# Stepwise Editing of a Minibinder Against an SHS2 Domain-Containing Protein

The target was an SHS2 domain-containing protein from Bacteroidota.

Target sequence: MKVEYLPHTADIRMRITAAHLQELFHVGIIGMGNILKENFCLQDYPFDQKLKIEITASDPTCLLIDFLSEVLSVSCTEKGIFCKVIFIEFTPIKTIAEIYGKHVFGFDEEIKAVTYHEADIFKNNDGHWETMVVFDI

Starting binder: SPLEAILERARELRREDDPDAMRELAREHFRTFREQLAAHPEDAAEQRAQRVEIDREIVDFLMRQR

Structure prediction before any mutation:
Amino acid sequence: MKVEYLPHTADIRMRITAAHLQELFHVGIIGMGNILKENFCLQDYPFDQKLKIEITASDPTCLLIDFLSEVLSVSCTEKGIFCKVIFIEFTPIKTIAEIYGKHVFGFDEEIKAVTYHEADIFKNNDGHWETMVVFDI
Amino acid sequence: SPLEAILERARELRREDDPDAMRELAREHFRTFREQLAAHPEDAAEQRAQRVEIDREIVDFLMRQR
Repeated sequence: MKVEYLPHTADIRMRITAAHLQELFHVGIIGMGNILKENFCLQDYPFDQKLKIEITASDPTCLLIDFLSEVLSVSCTEKGIFCKVIFIEFTPIKTIAEIYGKHVFGFDEEIKAVTYHEADIFKNNDGHWETMVVFDI
Repeated sequence: SPLEAILERARELRREDDPDAMRELAREHFRTFREQLAAHPEDAAEQRAQRVEIDREIVDFLMRQR
């Protein structure tokens, strides 16, 4: 008889809502930032990092996941957490955004990827935009 | 494909334990991803799956760096 324990990928499921689609993206990076370092985006920091990103996608759900994925990648390469975004251009399929963050010396949680699982932006019964976002850790 | 080449490069850099080269790759791979989506939109689902796999390799490695 044999017992074997195989590798298991854990995840974090984040539900976000906002009155406007641009706000949904902003709440998304705040939520991700707070996972990377507990309550980080709840603090009022002077930001010391600024980057511009440009994303085009086929629909707003893919646009959101691709946006969060690039912010995660930048967080890793620049060792920062980004809590603020200013949209230079925003449509349901394209954004040009400036993101603002602060250098960190380490992360509380290691997000490995932002996945497309369960992501589906919809307008809920309150008239707000809503989706799930699933992170691999 | 270009995304497959990036994935193999990320795995190589992980084996070599080369964080500086991995950071350069990380800064580049989203440009390649956007270019591939624009050139071959019919393959978008596959390209997105490849990008997520690339992120797992790059981000897992870089997040463990000091």

All structures and binding effects described here were computed, not measured.

## 1. Phe30Gln and Arg34Gln

In the binder's second helix, Phe30 packed against target Ser69, Glu70 and Ser73, while Arg34 bonded to target Glu70 and the Glu54 backbone. The variant was predicted to bind more tightly than the starting design and became the parent. Gln30 still touched target Glu70, and Gln34 reached Ile55 and hydrogen-bonded to the Thr56 backbone. Neutral amides may have suited this polar surface.

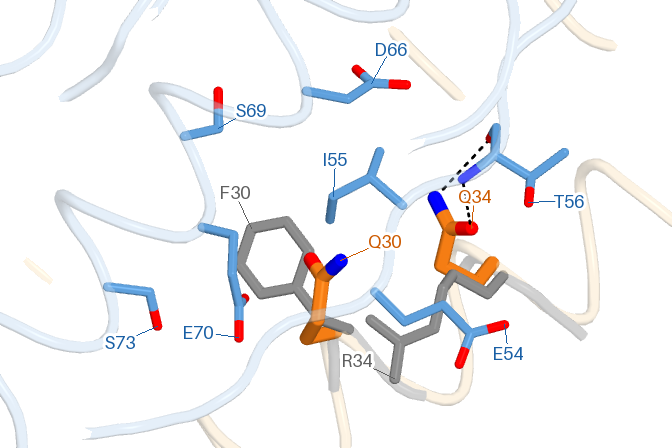
Phe30Gln and Arg34Gln near target Thr56 and Glu70, with old side chains gray, new ones orange and target residues blue. Dashes in these pictures mark polar contacts in a single prediction; some don't hold up in repeat predictions, and the text doesn't count them.

## 2. Gln30Asn and Gln34Arg

These edits replaced the glutamines contacting target Glu70, Ile55 and Thr56. Predicted binding was weaker than the parent's. Asn30 gained a hydrogen bond to target Ser73 and Arg34 regained its Glu70 salt bridge, but these apparently did not offset losing the Ile55 and Thr56 contacts.

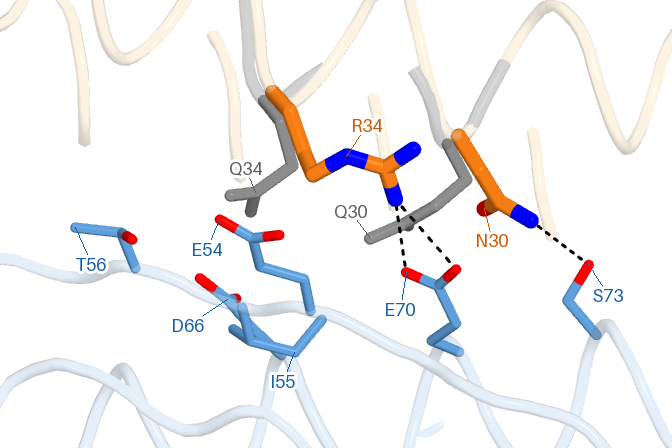
Gln30Asn and Gln34Arg beside target Thr56, Glu70 and Ser73.

## 3. Gln34His and Val52Thr

Gln34 bonded to the target's Thr56 backbone, and Val52, in the third helix, rested on target Thr115 and Tyr116. Against the parent, the variant lost heavily on predicted affinity. His34 touched target Ile55 and Asp66 without the backbone bond, and the more polar Thr52 only grazed the target. Either loss could have mattered.

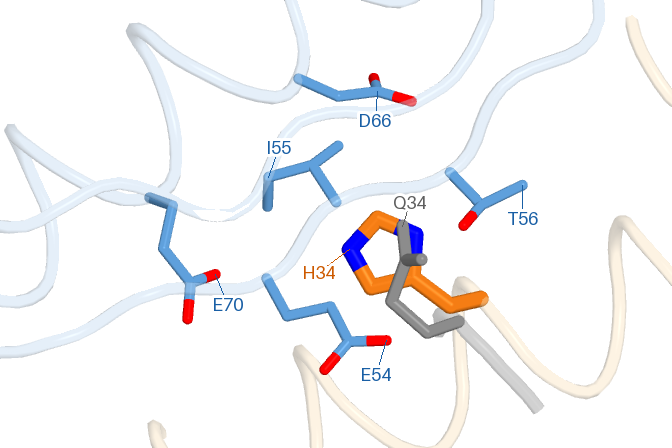
Gln34His beside target Ile55, Thr56 and Asp66.

## 4. Asp43Asn, Val59Leu and Met63Gln

Loop residue Asp43 had no stable contact. In the third helix, Val59 touched target Leu72, Cys76 and Lys112, and Met63 touched Leu36, Cys76, Phe107 and Glu110. The variant was expected to bind more tightly and became the parent. Leu59 exchanged target Lys112 for Ser73, while Gln63 gave up Leu36 but hydrogen-bonded to the Ile111 backbone. A polar tip on a side chain that still packed may have helped, although no edit was isolated.

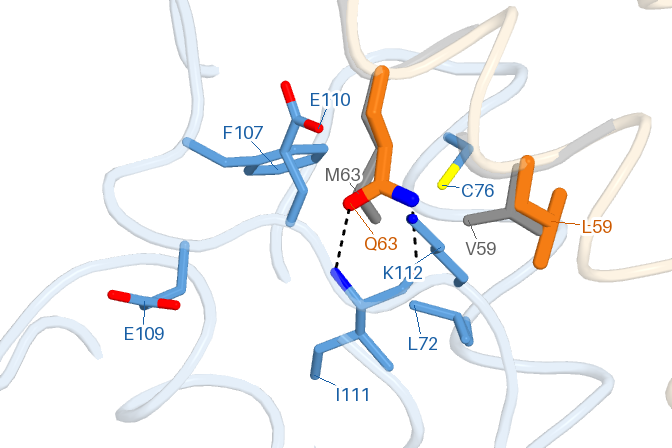
Met63Gln and Val59Leu near target Leu72, Cys76, Phe107 and Ile111.

## 5. Arg23Lys, Arg51Leu, Val52Ser and Arg66Ala

Arg23 touched target Thr77, Arg51 paired with target Asp66 and Glu70, Val52 packed on Tyr116, and the binder's Arg66 backbone bonded to Lys79. Modelled binding was far weaker than the parent's, with no reliable placement on the target. Removing Arg51's charge from between two acids was one plausible cause.

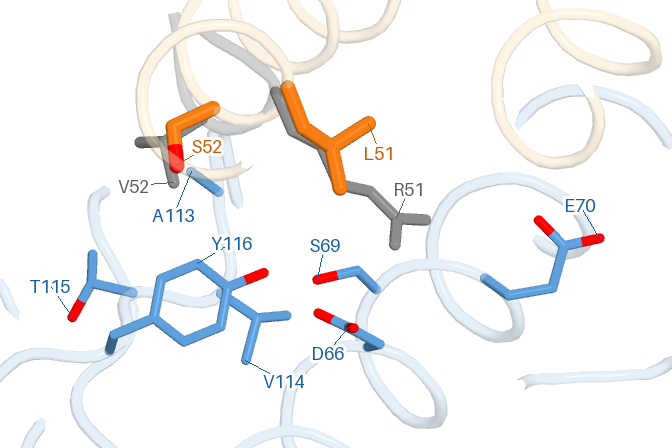
Val52Ser and Arg51Leu near target Asp66, Glu70 and Tyr116.

## 6. Arg48Tyr and Leu59Pro

In the third helix, Arg48 bonded to target Ser58 and lay against Cys62 and Tyr116; Leu59 covered target Leu72, Ser73 and Cys76. The variant fell far behind the parent in predicted affinity and could not be placed confidently. Proline may have disrupted the helix, besides any cost of losing the arginine.

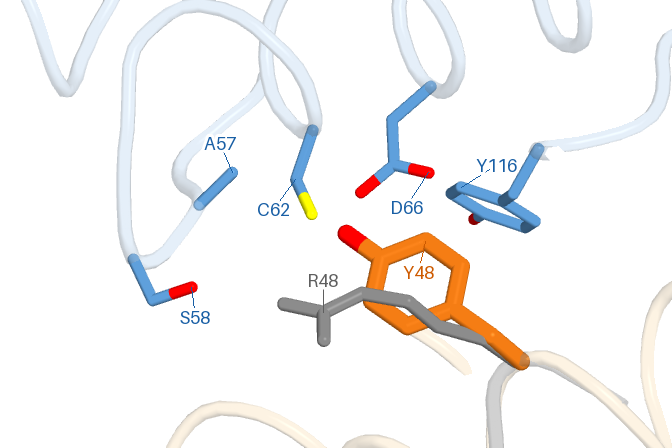
Arg48Tyr, laid onto the parent's pose, near target Ser58, Cys62 and Tyr116.

## 7. Arg27Gln, Val52Ile, Arg56Glu and Leu59Ile

Arg27 and Arg56 formed salt bridges with target Glu78 and Asp136, respectively, while Val52 and Leu59 packed around target Tyr116 and Leu72. The variant was predicted to bind much less tightly than the parent. It adopted a different pose, with Glu56 pairing with target Lys123 and Ile59 touching Leu21, Pro60, Pro92 and Trp129. Removing one positive charge and reversing another probably disfavored the original site.

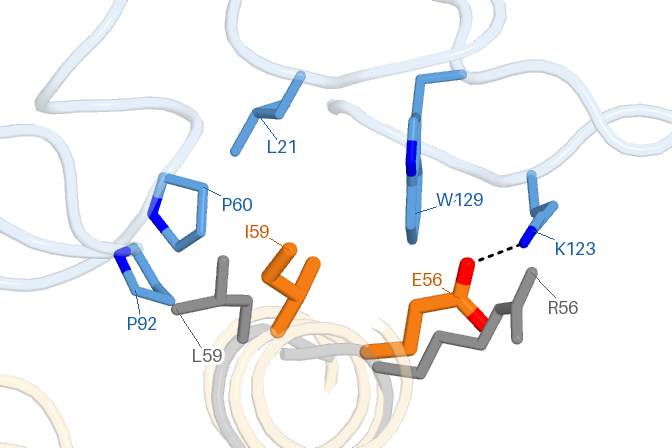
Leu59Ile and Arg56Glu near target Leu21, Lys123 and Trp129, with the parent laid onto the variant's pose.

## 8. Arg23Tyr, Leu37Ile, Arg48Phe and Asp60Gln

Arg23 touched target Thr77, Leu37 brushed the Thr56 region, Arg48 contacted Ser58, Cys62 and Tyr116, and Asp60 lay against Lys112. Computed binding was much weaker than the parent's, and no dependable pose emerged. Phenylalanine lacks Arg48's charge and hydrogen-bond donors, which may have contributed.

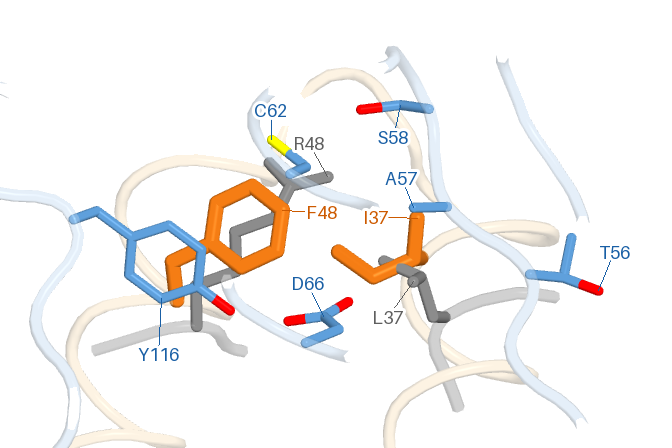
Arg48Phe and Leu37Ile near target Thr56, Ser58 and Tyr116.

## 9. Arg23Tyr, Arg48Ile, Leu62Phe and Gln63Leu

Arg23 and Leu62 touched target Thr77 and Cys76, while Arg48 and Gln63 hydrogen-bonded to target Ser58 and the Ile111 backbone. The variant lost to the parent by a wide margin in predicted affinity, and its position was unresolved. Neither nonpolar replacement at 48 or 63 could have kept those bonds, a possible explanation.

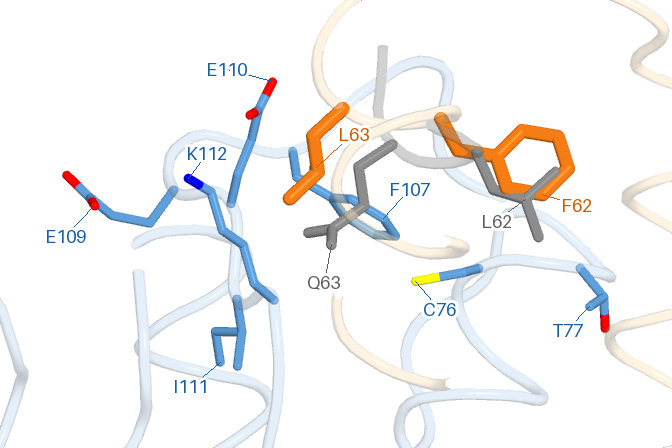
Gln63Leu and Leu62Phe, laid onto the parent's pose, near target Cys76, Phe107 and Ile111.

## 10. Arg48Val and Leu59Trp

Arg48 lay along target Cys62 and Tyr116, and Leu59 against target Leu72, Ser73 and Cys76. The variant was expected to bind far less tightly than the parent and had no convincing pose. Valine lacked arginine's reach and charge, and tryptophan may have crowded the target helix.

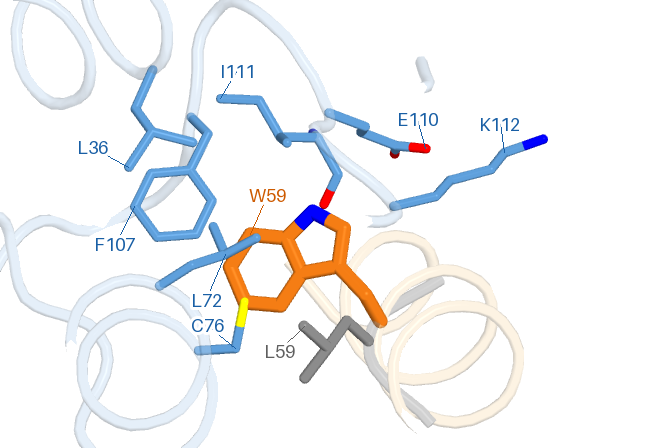
Leu59Trp, laid onto the parent's pose, near target Leu72, Cys76 and Phe107.

## 11. Arg51His, Arg56Asp and Leu62Ile

Arg51 paired with target Asp66 and Glu70, Arg56 paired with Asp136, and Leu62 touched Cys76. Predicted binding fell far below the parent's, without a reliable pose. Mostly neutral histidine and acidic aspartate were probably poor partners for the target's carboxylates.

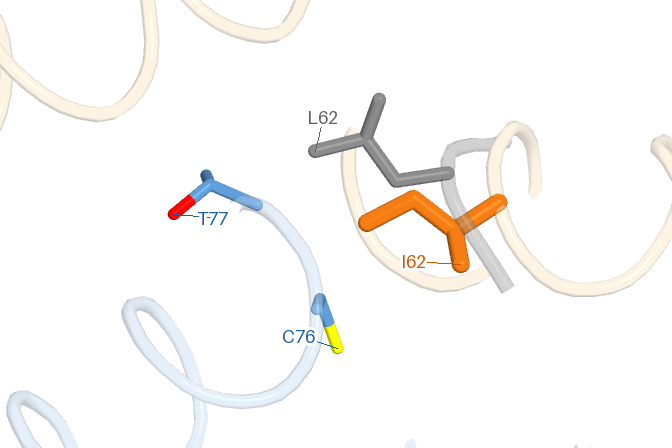
Leu62Ile, laid onto the parent's pose, beside target Cys76 and Thr77.

## 12. Phe33Leu and Gln63His

Phe33, in the second helix, packed on target Asp66; Gln63 contacted target Cys76, Phe107, Glu110 and Ile111. Against the parent, the variant lost on predicted affinity. Leu33 made no lasting contact, and His63 kept the Ile111 backbone bond but left target Cys76, as did the binder's Leu62. Reduced packing was the likely cost.

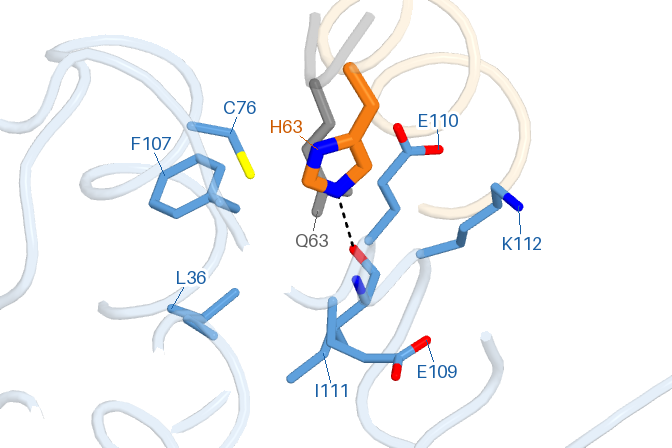
Gln63His near target Cys76, Phe107 and Ile111.

## 13. His29Leu, Ala45Gly, Asp60Ser and Arg66Pro

His29 and Ala45 had no steady contacts. Asp60 touched target Lys112 close to the like-charged Glu110, and the binder's Arg66 backbone bonded to target Lys79. The variant was predicted to bind more tightly and became the parent. Ser60 kept the Lys112 contact without the repulsion, while Pro66 only brushed Lys79. Elsewhere, Arg48 gained a hydrogen bond to target Tyr116 and Arg51 lost its Asp66 salt bridge. Charge relief was a plausible benefit, though not tested alone.

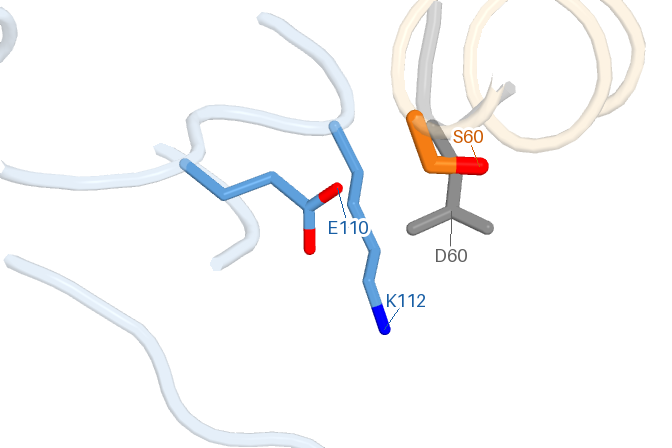
Asp60Ser beside target Glu110 and Lys112.

## 14. Arg23Pro, Ala26Ser and Gln63Arg

Arg23 touched target Thr77, Ala26 grazed Ser73 and Thr77, and Gln63 packed beside Phe107. Modelled binding was far weaker than the parent's. Arg63 gained a salt bridge to target Glu110 but lost Phe107. Pro23 and Ser26 made no stable contacts, and Arg27 and Phe33 lost their target partners, suggesting that proline disturbed the second helix.

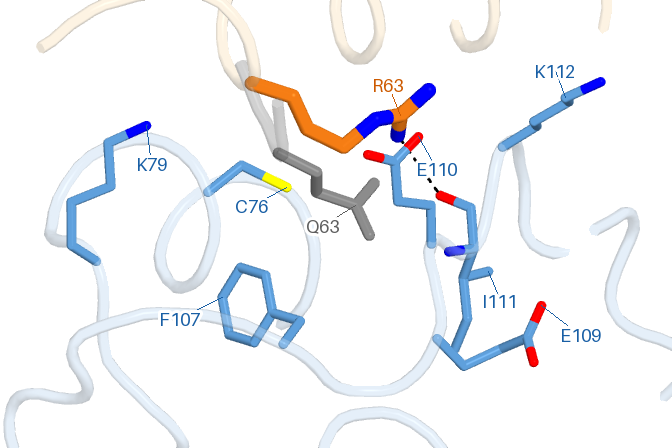
Gln63Arg near target Lys79, Phe107 and Glu110.

## 15. Gln30Tyr, Arg48Tyr, Arg51Tyr and Leu59Lys

Gln30 and Arg51 contacted target Glu70, Arg48 bonded to Asp66 and Tyr116, and Leu59 packed around Leu72. The variant trailed the parent badly in predicted affinity and could not be positioned with confidence. Removing two salt bridges and placing a charge at a largely nonpolar contact could each have contributed.

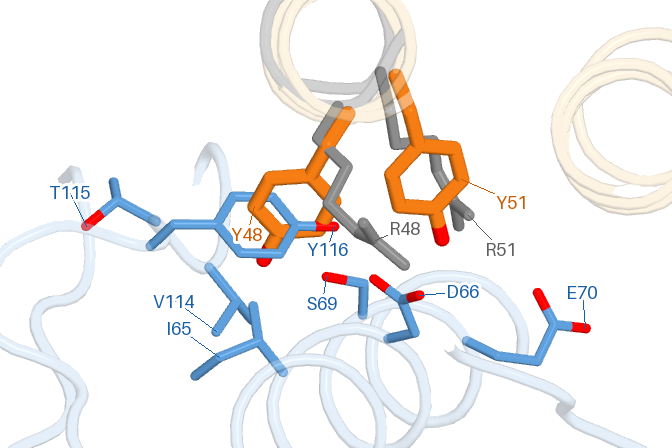
Arg48Tyr and Arg51Tyr, laid onto the parent's pose, near target Asp66, Glu70 and Tyr116.

## 16. Arg48Lys, Asp55Tyr and Gln63Lys

Arg48 bonded to target Asp66 and Tyr116, Asp55 touched Ala113, and Gln63 packed beside Phe107. The variant was expected to bind much less tightly than the parent. Lys48 kept its packing but lost both bonds, Tyr55 moved to target Ser69 and Ser73, and Lys63 lost Phe107. Positive charge alone seemed unable to reproduce arginine's bonding at position 48.

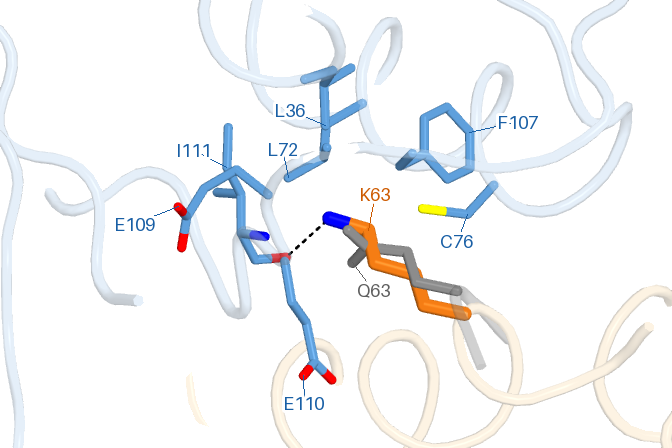
Gln63Lys near target Cys76, Phe107 and Glu110.

## 17. Gln30Glu, Phe33Tyr, Leu59Met and Gln63Leu

Gln30 and Phe33 touched target Glu70 and Asp66, Leu59 packed around Leu72, and Gln63 bonded to the Ile111 backbone. Computed binding was far weaker than the parent's. Met59 retained its packing, but Glu30 faced the like-charged target Glu70 and Leu63 lost the backbone bond. Tyr33 bonded to target Asp66 and Tyr116 while Arg48 lost its bonds to both, suggesting competition for the same partners.

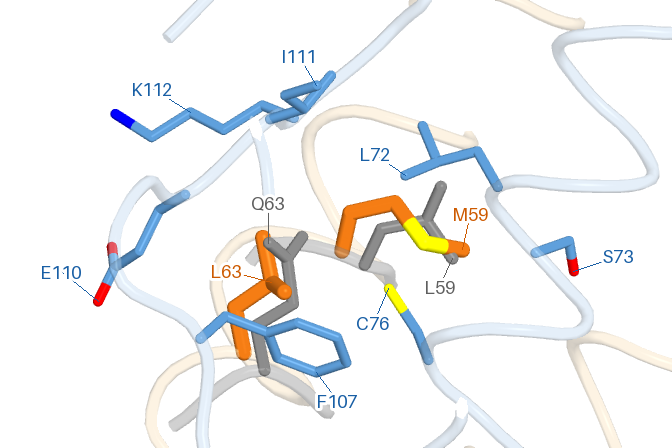
Gln63Leu and Leu59Met near target Leu72, Cys76 and Ile111.

## 18. Phe33Asn, Gln34Tyr and Arg48Met

Phe33 packed on target Asp66, Gln34 bonded to the Thr56 backbone, and Arg48 engaged Cys62, Asp66 and Tyr116. Against the parent, the variant lost heavily on predicted affinity. Asn33 and Tyr34 made no steady contacts, and Met48 retained only packing on target Tyr116. This end of the interface had apparently lost too much support.

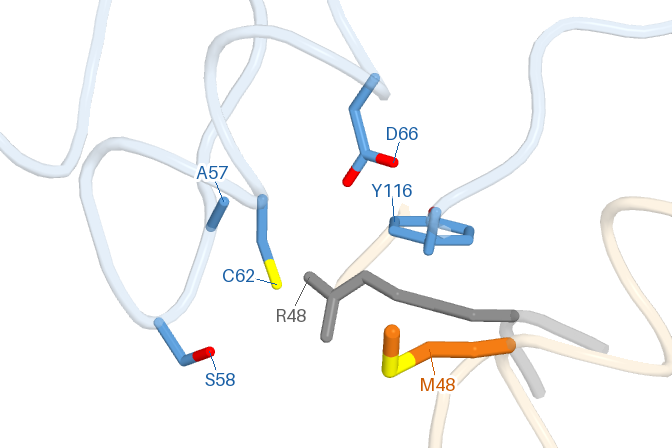
Arg48Met near target Cys62, Asp66 and Tyr116.

## 19. Arg23Tyr, Arg27Tyr, Phe33His and Arg64Tyr

Arg23 and Phe33 touched target Thr77 and Asp66, while Arg27 and Arg64 paired with Glu78 and Glu110. The variant was predicted to bind far less tightly than the parent. Tyr23 and Tyr27 hydrogen-bonded to target Lys79 and Glu78, but His33 scarcely reached Asp66 and Tyr64 had no stable partner. The new bonds evidently did not compensate for two lost salt bridges and reduced packing.

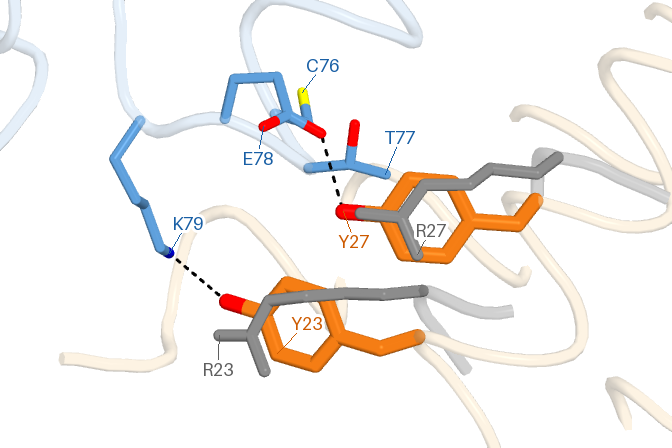
Arg23Tyr and Arg27Tyr beside target Thr77, Glu78 and Lys79.

## What the predictions favored

The best design arose at step 13 and also carried the edits of steps 1 and 4. It had a confidently modelled interface and was predicted to bind far more tightly than the starting design.

Final binder: SPLEAILERARELRREDDPDAMRELARELQRTFQEQLAAHPENAGEQRAQRVEIDREILSFLQRQP

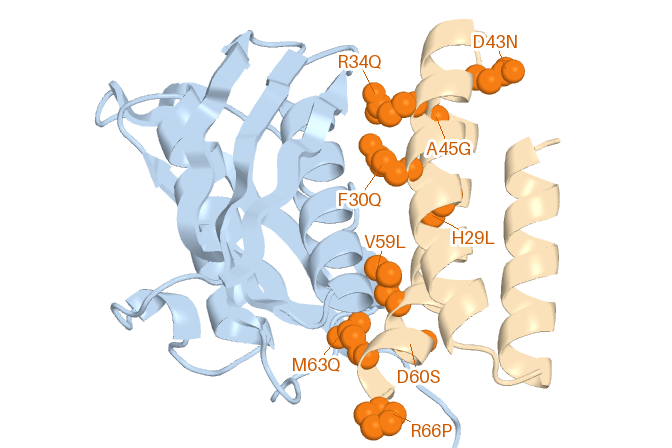
The final complex, with the target pale blue, the binder pale orange and side chains that differ from the start as orange spheres.

Because edits always came in groups, preferences at single positions remained inferences. The predictions favored binder arginines at 27, 48, 51, 56 and 64, facing target Glu78, Asp66, Glu70, Asp136 and Glu110, respectively. Every variant replacing Arg48, even with lysine, had much weaker predicted binding.

For packing, they favored Phe33 against target Asp66, Val52 against Tyr116, and leucines at 59 and 62 around Cys76. Neutral polar residues suited the other main sites: Gln30 beside target Glu70, Gln34 at the Thr56 backbone, Ser60 by Lys112, and Gln63, the only residue tried there that combined Cys76 and Phe107 packing with the Ile111 backbone bond.

The predictions argued against acidic side chains facing the target's acids, prolines within the contacting helices, and aromatic or aliphatic replacements for the salt-bridging arginines.